# Fitting a nanobody to a haloarchaeal serine O-acetyltransferase

This site on serine O-acetyltransferase from Halobacteriales poses a mixed chemical problem. Aliphatic side chains lie between a glycine-rich loop, which offers mostly backbone, and a group of aspartates. A binder has to cover the nonpolar surface while compensating the polar groups for the water they lose.

Target sequence: MMIDRIITYPVQFLLNTIRWLFYGTYNSIVAQDVRFLFSSFCSQRLPLSTSFPHPVGVVISSDSPIGENVSILQNVTIGGNGDGIAPRIGDDVTIHSGAVVVGDIDIGDGAVIGANSVVLSDVPAGATVVGAPAHVVKEP

Starting nanobody (VHH) sequence: QVQLQESGGGLVQAGGSLRLSCAASGSISSFSLITWYRQAPGKQREWVATMLNDPILVYASSVEGRFTLSRDNAKNTVYLQMNSLKPEDTAVYYCNLKYRKKEYWGQGTQVTVSS

In silico complex, binder last:
């Protein structure tokens, strides 16, 4: 419901409003789902086209470039190294629930990351990967 | 060039514990991606656990709750604490380190768990 997305913890709401006005991260989050603010973490500016069908438990490194029309399901972690190096996510990527995408890797345009997969290596454009560690099960 | 050396393997009874160490011969980035793999005789190498900066830690379902991955950056050393060991944990254990598209492997340390 739209009301519950706006009226939340006063201090947290104020801090996110300030971020929204100056950094653009709020534009992406608010356009999609304010519930993201309660149960997920992303402090970078995301494309407006980013989709969070179930915006719970999502963690996105502020250093990860995210392409257009990316869909990120619940409990996804996109983990950066902490030194400005992080996964680069292409356009039209779908990252299914529980996936962990970490390291200095490239996720090609149109790739599909399977549920609960652990992605430690580059994913070719259009490929579908599953498993831990992830491996290609459908080539483009 | 960085070289990795695993140690701490050996023979242990089922239910016992071992702590594997992976020491680097030179300085490694505190931002390195750390992975442990294992390979039993006649089987494919299998993934055990991965760490990318504390607190990002993921474990294979077969070891979750029993194994703990940690690192000591001051000592350029990575640890795998293995508790409640089972005979099916018998394998050669390898540490793998990745940073900025560079990848390093150790030579392995044998872990044997008797029933």
């Amino acid at each position: 419901m739209m009301i519950d997305r706006i009226i939340t913890y006063p201090v947290q709401f104020l801090l996110n409003t300030i971020r929204w006005l100056f950094y653009g991260t709020y534009n992406s989050i608010v356009a999609q789902d304010v519930r993201f603010l309660f149960s997920s973490f992303c402090s970078q500016r995301l494309p407006l086209s980013t989709s969070f069908p179930h915006p719970v438990g999502v963690v996105i490194s502020s250093d990860s470039p995210i392409g257009e029309n990316v869909s990120i399901l619940q409990n996804v972690t996109i983990g950066g190294n902490g030194d400005g190096i992080a996964p680069r996510i292409g356009d039209d990527v779908t990252i299914h629930s529980g996936a962990v995408v970490v390291g200095d890797i490239d996720i090609g345009d149109g790739a599909v990351i399977g549920a609960n997969s652990v992605v430690l290596s580059d994913v070719p454009a259009g490929a579908t990967v599953v498993g831990a560690p992830a491996h290609v099960v459908k080539e483009p | 060039q960085v070289q990795l050396q695993e140690s701490g393997g050996g023979l242990v009874q089922a239910g016992g514990s071992l702590r594997l160490s992976c020491a680097a011969s030179g300085s490694i980035s505190s931002f390195s991606l750390i992975t442990w793999y294992r390979q039993a005789p006649g089987k494919q190498r299998e993934w055990v656990a991965t760490m990318l900066n504390d607190p990002i830690l993921v474990y294979a379902s077969s070891v979750e709750g029993r194994f703990t991955l940690s690192r000591d950056n001051a000592k350029n050393t990575v640890y795998l604490q293995m508790n409640s060991l089972k005979p099916e944990d018998t394998a050669v254990y390898y540490c793998n380190l990745k940073y900025r598209k560079k990848e390093y492997w150790g030579q392995g340390t044998q872990v044997t768990v008797s029933s």

Residues are numbered sequentially along each chain, not by an antibody scheme. All structures and binding effects here are computed, so they are plausible estimates rather than measurements.

Round 1. N53G removes a CDR2 side chain that hydrogen-bonds to the backbone of target Asn81. The variant is predicted to bind more weakly than the starting design, which remains the running best. Glycine makes no lasting contact, and the lost bond or a floppier loop could explain the cost.

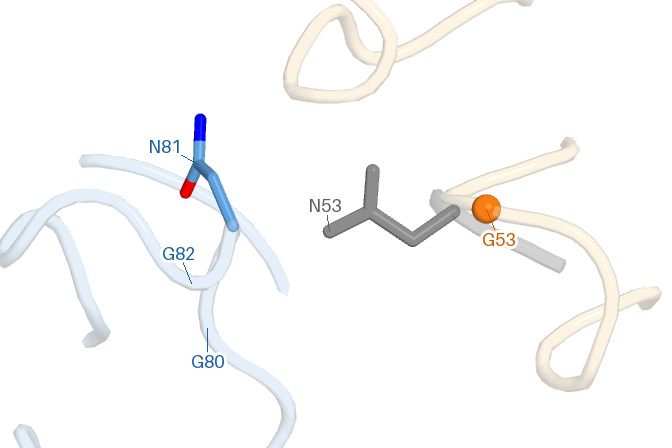
N53G beside target Gly80, Asn81 and Gly82, with the old side chain in gray, the new residue in orange and target residues in blue. Each close-up shows one of several predicted models, with close polar atoms joined by dashes; only those that persist from model to model count as bonds in the text.

Round 2. F31Y/T50D/N53Y changes CDR1 and CDR2 together. Binder Phe31 rests against target Asn81, Gly82 and Asp83, Thr50 grazes target Leu120, and Asn53 bonds to the Asn81 backbone. Predicted affinity decreases sharply. No reliable binding pose emerges, and the blame cannot be divided among the substitutions.

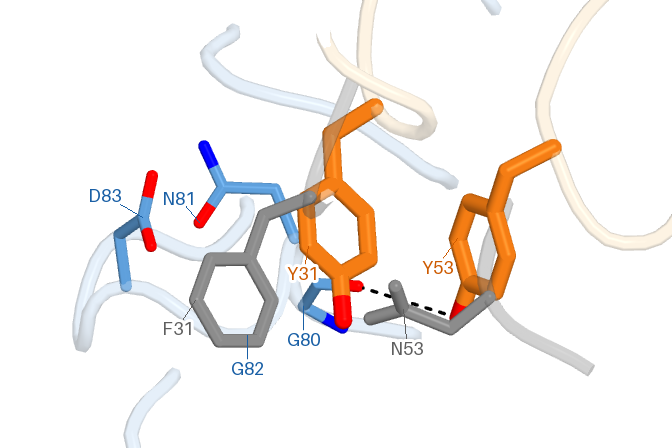
F31Y and N53Y with the target loop from Gly80 to Asp83.

Round 3. Y99A truncates a CDR3 tyrosine that hydrogen-bonds to target Asp83. This design is predicted to bind far more weakly. Its placement on the target becomes uncertain, suggesting that the hydroxyl, the ring or both help seat CDR3.

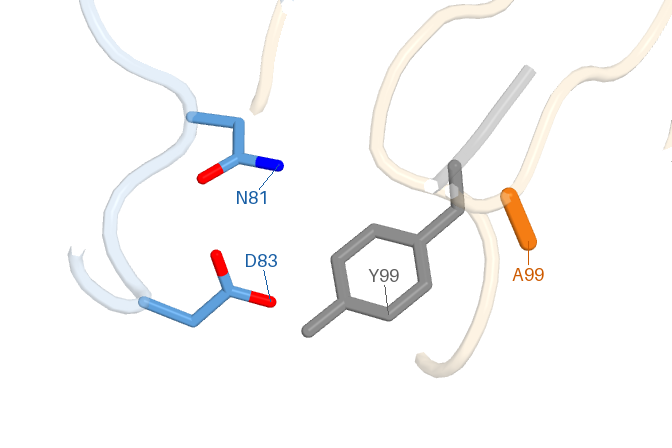
Y99A near target Asn81 and Asp83.

Round 4. In F31K/I34T/K98Q, the residues replaced are Phe31 on the target's glycine-rich loop, Ile34 with no persistent contact, and Lys98, which hydrogen-bonds to the backbone of target Leu120. Predicted affinity increases, and this becomes the running best. Lys31 keeps the bond from its backbone to target Asn81 and lies against Asp83, while Gln98 only brushes Leu120. Binder Leu33 now meets target Val102, and the backbone of binder Lys101 gains a bond to target Asp104. Lysine plausibly suits an acidic neighbour, but no substitution can be credited alone.

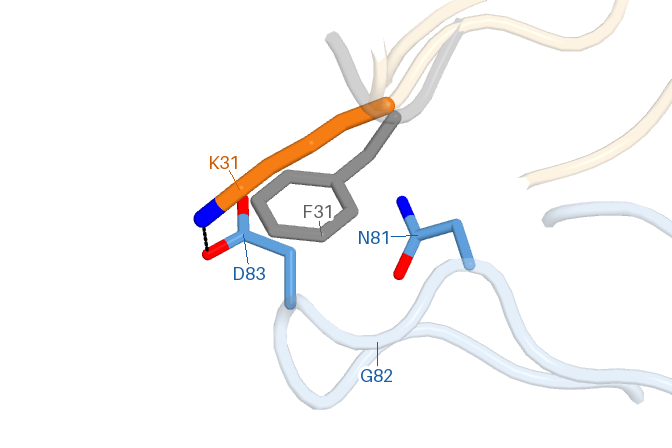
F31K with target Asn81, Gly82 and Asp83.

Round 5. K31R/T35Y/R100N replaces the new Lys31 on the glycine-rich loop, Thr35 at the edge of target Leu120, and Arg100, currently salt-bridged to target Asp83. A large decrease in predicted affinity follows. The nanobody shifts, the new side chains touch only lightly, and binder Leu52 loses its packing against target Gly80 and Asn81. The missing salt bridge and the added bulk may both contribute.

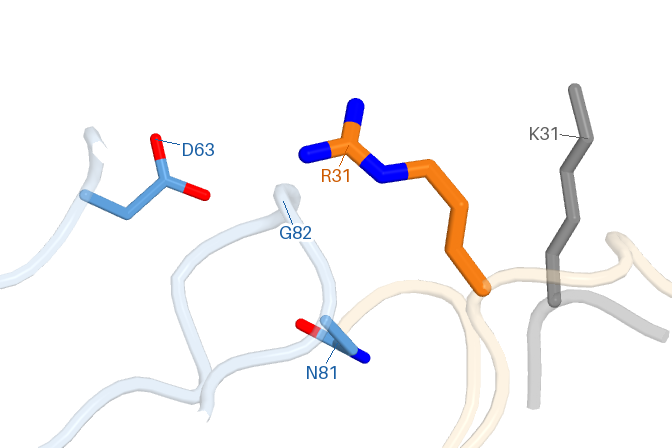
K31R near target Asp63, Asn81 and Gly82, with the old binder laid onto the new pose.

Round 6. S32A takes the hydroxyl from a CDR1 serine that has no stable target contact. Predicted affinity is essentially unchanged, and the running best keeps serine. Alanine finds no partner either, which is consistent with the lack of effect.

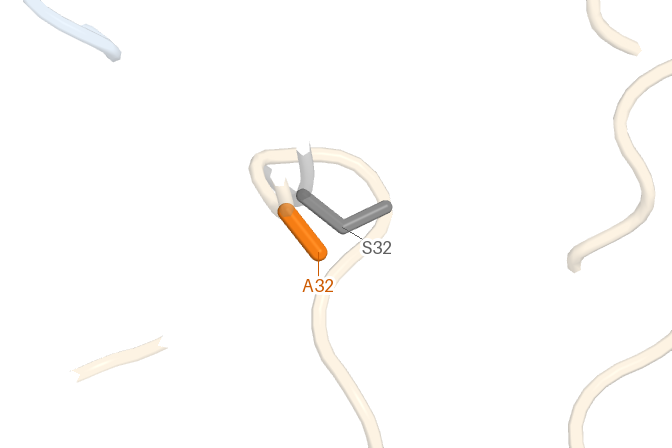
S32A, with no target residue close enough to draw.

Round 7. V58H puts an imidazole where CDR2 Val58 sits against target Val100. The variant is predicted to bind about as tightly and is not kept. Histidine still reaches Val100. Binder Tyr37 gains contact with target Pro133 as binder Leu52 loses target Val102, changes that may offset each other.

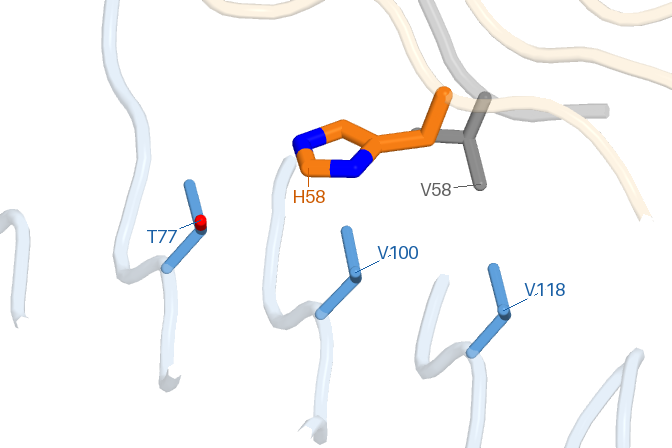
V58H with target Thr77, Val100 and Val118.

Round 8. I56Y/Y99L/K101L alters CDR2 and CDR3. Ile56 covers target Thr77, Gly79 and Val102, and Tyr99 bonds to target Asp83. Lys101 hydrogen-bonds to target Asp104 and forms salt bridges with Asp106 and Asp122. Binding is predicted to be much weaker, and no dependable pose is found. Leucine cannot replace the polar interactions of either CDR3 residue, a likely cost, although the substitutions are not separated here.

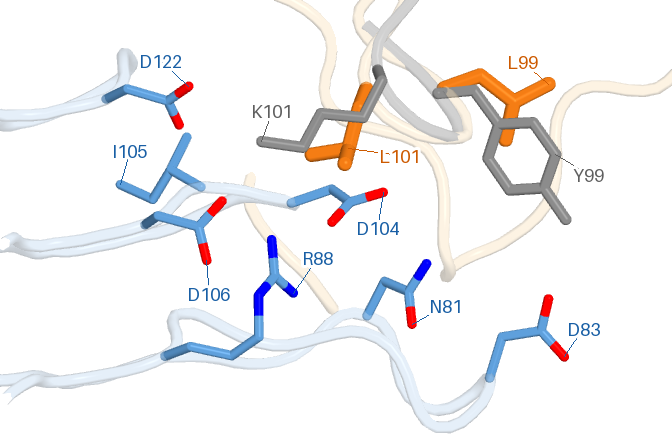
K101L and Y99L laid onto the earlier pose, with target residues including Asp83, Asp104, Asp106 and Asp122.

Round 9. L33Y exchanges the CDR1 leucine on target Val102 for an aromatic residue. Predicted affinity decreases. Tyrosine lies against target Asn81 and Gly103 instead, while binder Trp47 loses target Pro133 and binder Leu52 loses target Gly80 and Asn81. The ring seems to gain its contacts at its neighbours' expense.

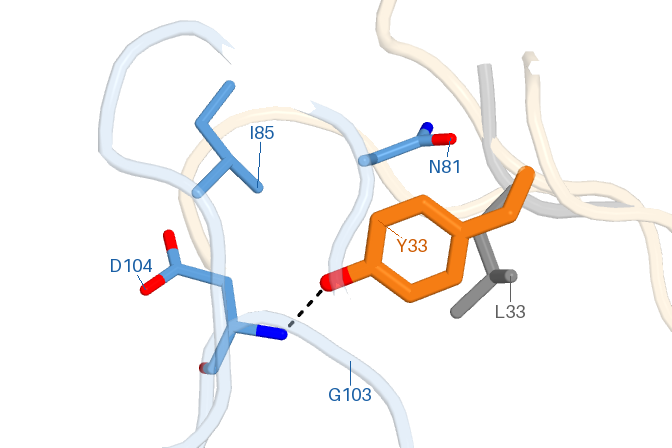
L33Y near target Asn81, Ile85, Gly103 and Asp104, with the old binder laid onto the new pose.

Round 10. T50Y enlarges the CDR2 threonine that just reaches target Leu120. The nanobody is predicted to bind far more weakly. It has no well-defined pose, perhaps because a position with little direct contact can still lack room for a ring.

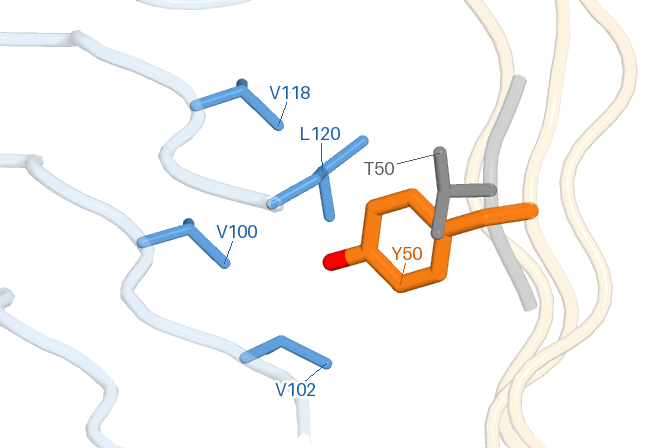
T50Y with target Val100, Val102, Val118 and Leu120.

Round 11. P55E replaces a CDR2 proline that makes no lasting contact with the target. The variant is predicted to bind more tightly and becomes the running best. Glu55 also stays clear of the target, but the binder's Leu52 backbone and Asn53 gain hydrogen bonds to target Asn81. Releasing proline's backbone constraint may let CDR2 settle against that loop.

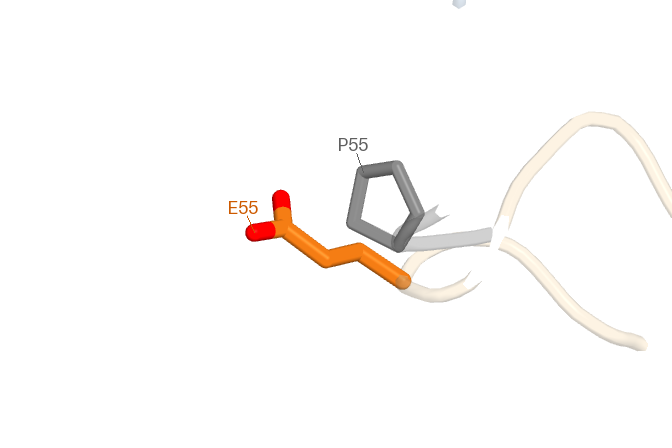
P55E, with no target residue close enough to draw.

Round 12. S32A returns in the new background, where Ser32 lightly touches target Asn81. Predicted affinity increases, and alanine is carried forward. Ala32 has no steady target partner, so the contacts do not explain the gain. Comparison with round 6 suggests that a substitution's value can depend on the surrounding sequence.

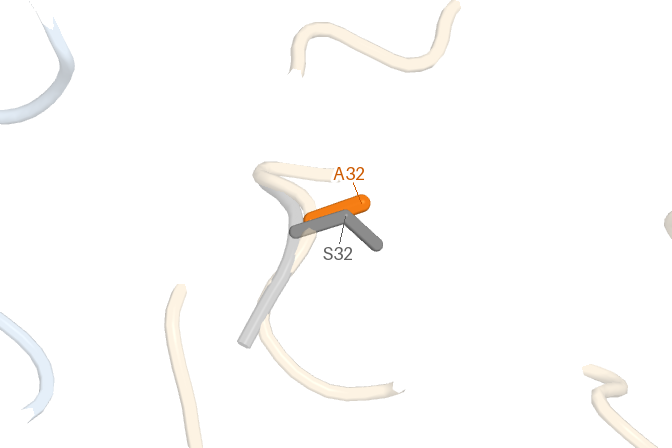
S32A, drawn without target residues because none is near enough.

Round 13. L33F places a phenyl ring where leucine meets target Val102. Predicted affinity falls steeply. Phe33 contacts target Gly80, Asn81, Ile85 and Gly103 instead of Val102. Binder Tyr37 gains packing, but Trp47 no longer rests on target Pro133, nor Val58 on target Val100. A side chain can touch more residues and still, apparently, disturb the overall fit.

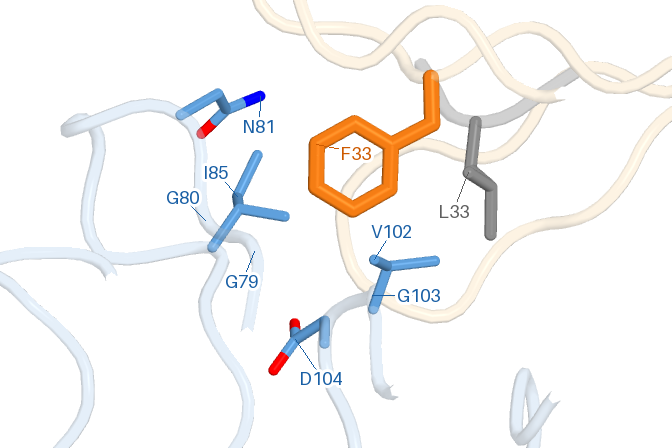
L33F with target residues including Gly80, Asn81, Ile85, Val102 and Gly103.

Round 14. L33D swaps the same leucine on target Val102 for a short acidic residue. The design is predicted to bind much more weakly. It cannot be placed with confidence, probably because burying a carboxylate against valine strips away water without compensation.

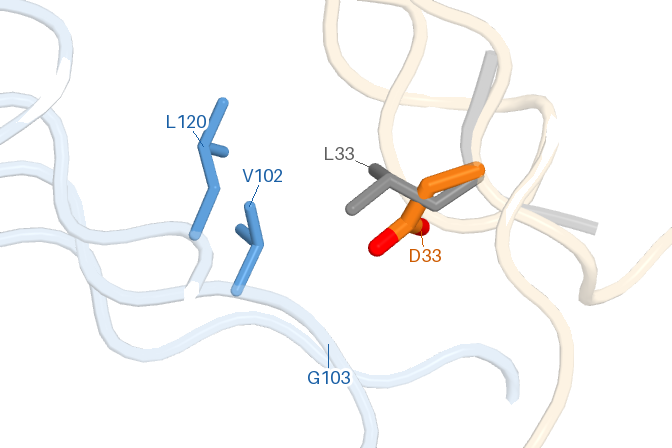
L33D laid onto the earlier pose, near target Val102, Gly103 and Leu120.

Round 15. T50D, part of round 2, now acts alone on the threonine bordering target Leu120. The decrease in predicted affinity is large, and the pose is unresolved. Charge seems as poorly suited to this nonpolar neighbourhood as the bulk of tyrosine.

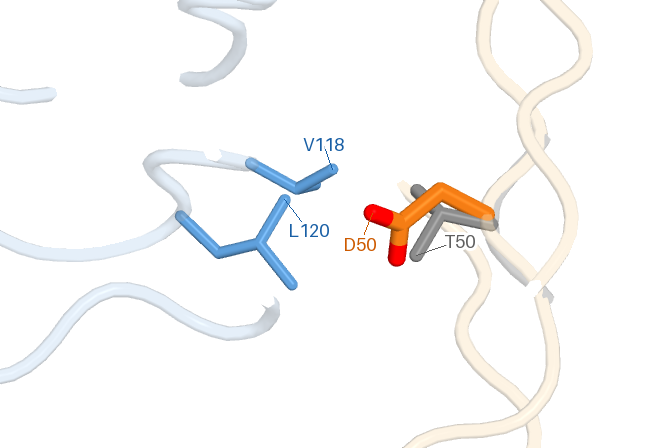
T50D laid onto the earlier pose, near target Val118 and Leu120.

Round 16. L33V/N53S/R100Y changes the binder's contacts with target Val102, Asn81 and Ile85, respectively. Far weaker binding is predicted, without a trustworthy pose. Valine and serine may be too short to reach their partners, but their effects cannot be separated from the loss of arginine.

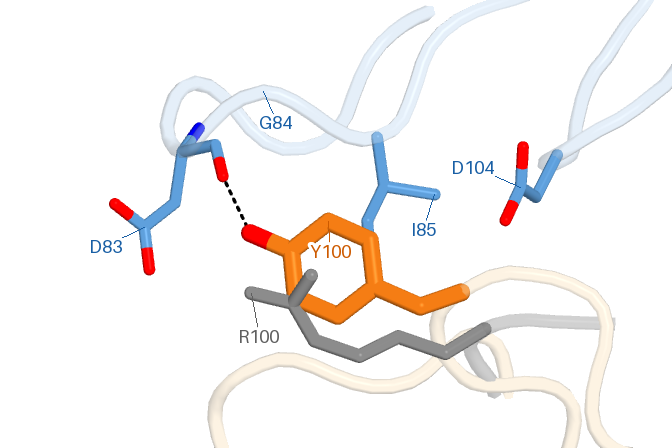
R100Y with target Asp83, Gly84, Ile85 and Asp104.

Round 17. L33Y/R100M/K101H replaces Leu33 on target Val102, Arg100 on target Ile85, and Lys101 among the target aspartates. Predicted affinity decreases greatly, and no convincing complex emerges. L33Y is already unfavorable alone in round 9, and removing positive charge from CDR3 probably adds to the penalty.

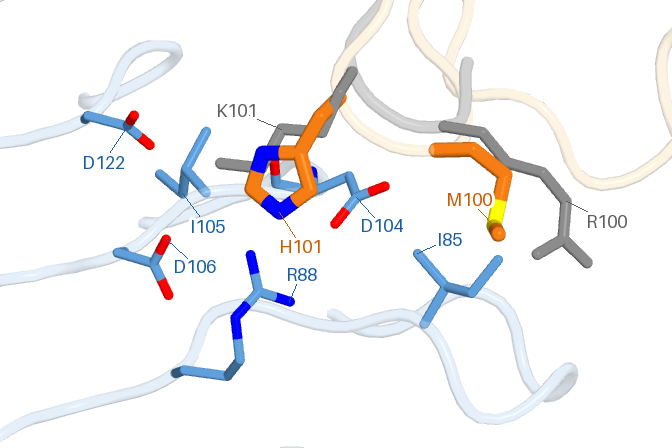
K101H and R100M with target residues including Ile85, Arg88, Asp104, Asp106 and Asp122.

Round 18. L33I keeps the size of the leucine on target Val102 but moves its branch point. The variant is predicted to bind far more weakly. Isoleucine rests on target Gly103 instead, which suggests that this position depends on shape as well as hydrophobicity.

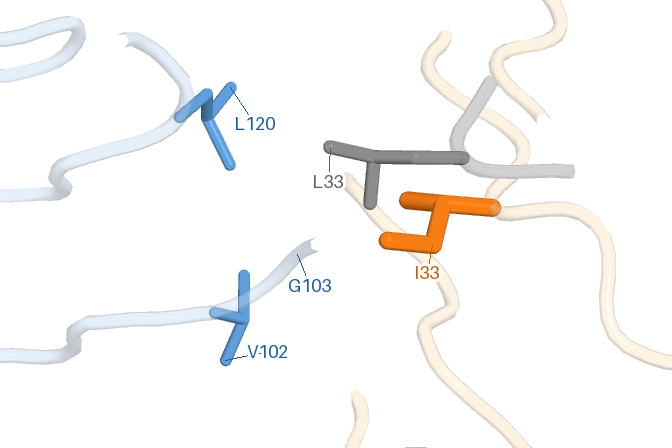
L33I with target Val102, Gly103 and Leu120.

The overall best is the design from round 12, carrying F31K/S32A/I34T/P55E/K98Q. It is predicted to bind far more tightly than the starting nanobody, and its interface is modelled with confidence.

Final sequence: QVQLQESGGGLVQAGGSLRLSCAASGSISSKALTTWYRQAPGKQREWVATMLNDEILVYASSVEGRFTLSRDNAKNTVYLQMNSLKPEDTAVYYCNLQYRKKEYWGQGTQVTVSS

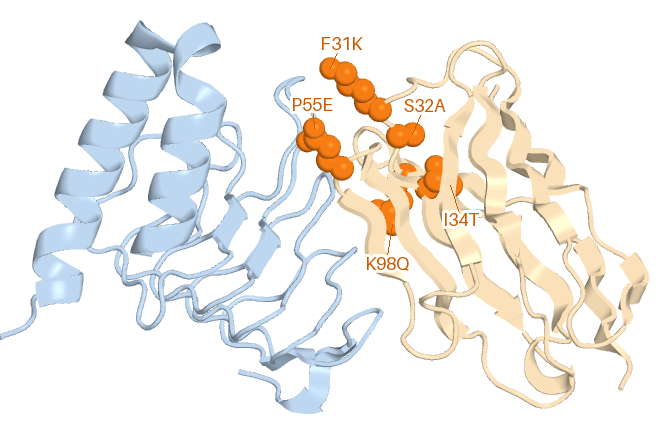
The final complex, with the target in pale blue, the binder in pale orange and side chains that differ from the start as orange spheres.

On the target's nonpolar surface, the predictions favor closely fitted hydrophobic side chains. Binder Leu33 and Leu52 cover target Val102, Val58 meets target Val100, and framework Trp47 lies on target Val118, Ala132 and Pro133. Position 58 tolerates histidine, but position 33 prefers leucine to every alternative tried, and position 50 prefers small, neutral threonine.

Along the glycine-rich loop, they favor hydrogen bonds to target Asn81 from binder Lys31, Asn53 and the Leu52 backbone, with Ala32 and Glu55 apparently helping indirectly. In CDR3 they favor Tyr99 and Arg100, both finally resting on target Ile85, and a positive Lys101 facing target Asp104, Asp106 and Asp122, despite nearby Arg88. The evidence for positions 31, 100 and 101 comes only from combined substitutions. The predictions argue against rings or negative charge at positions 33 and 50, against truncating Asn53 or Tyr99, and, more tentatively, against removing the charges of Arg100 and Lys101.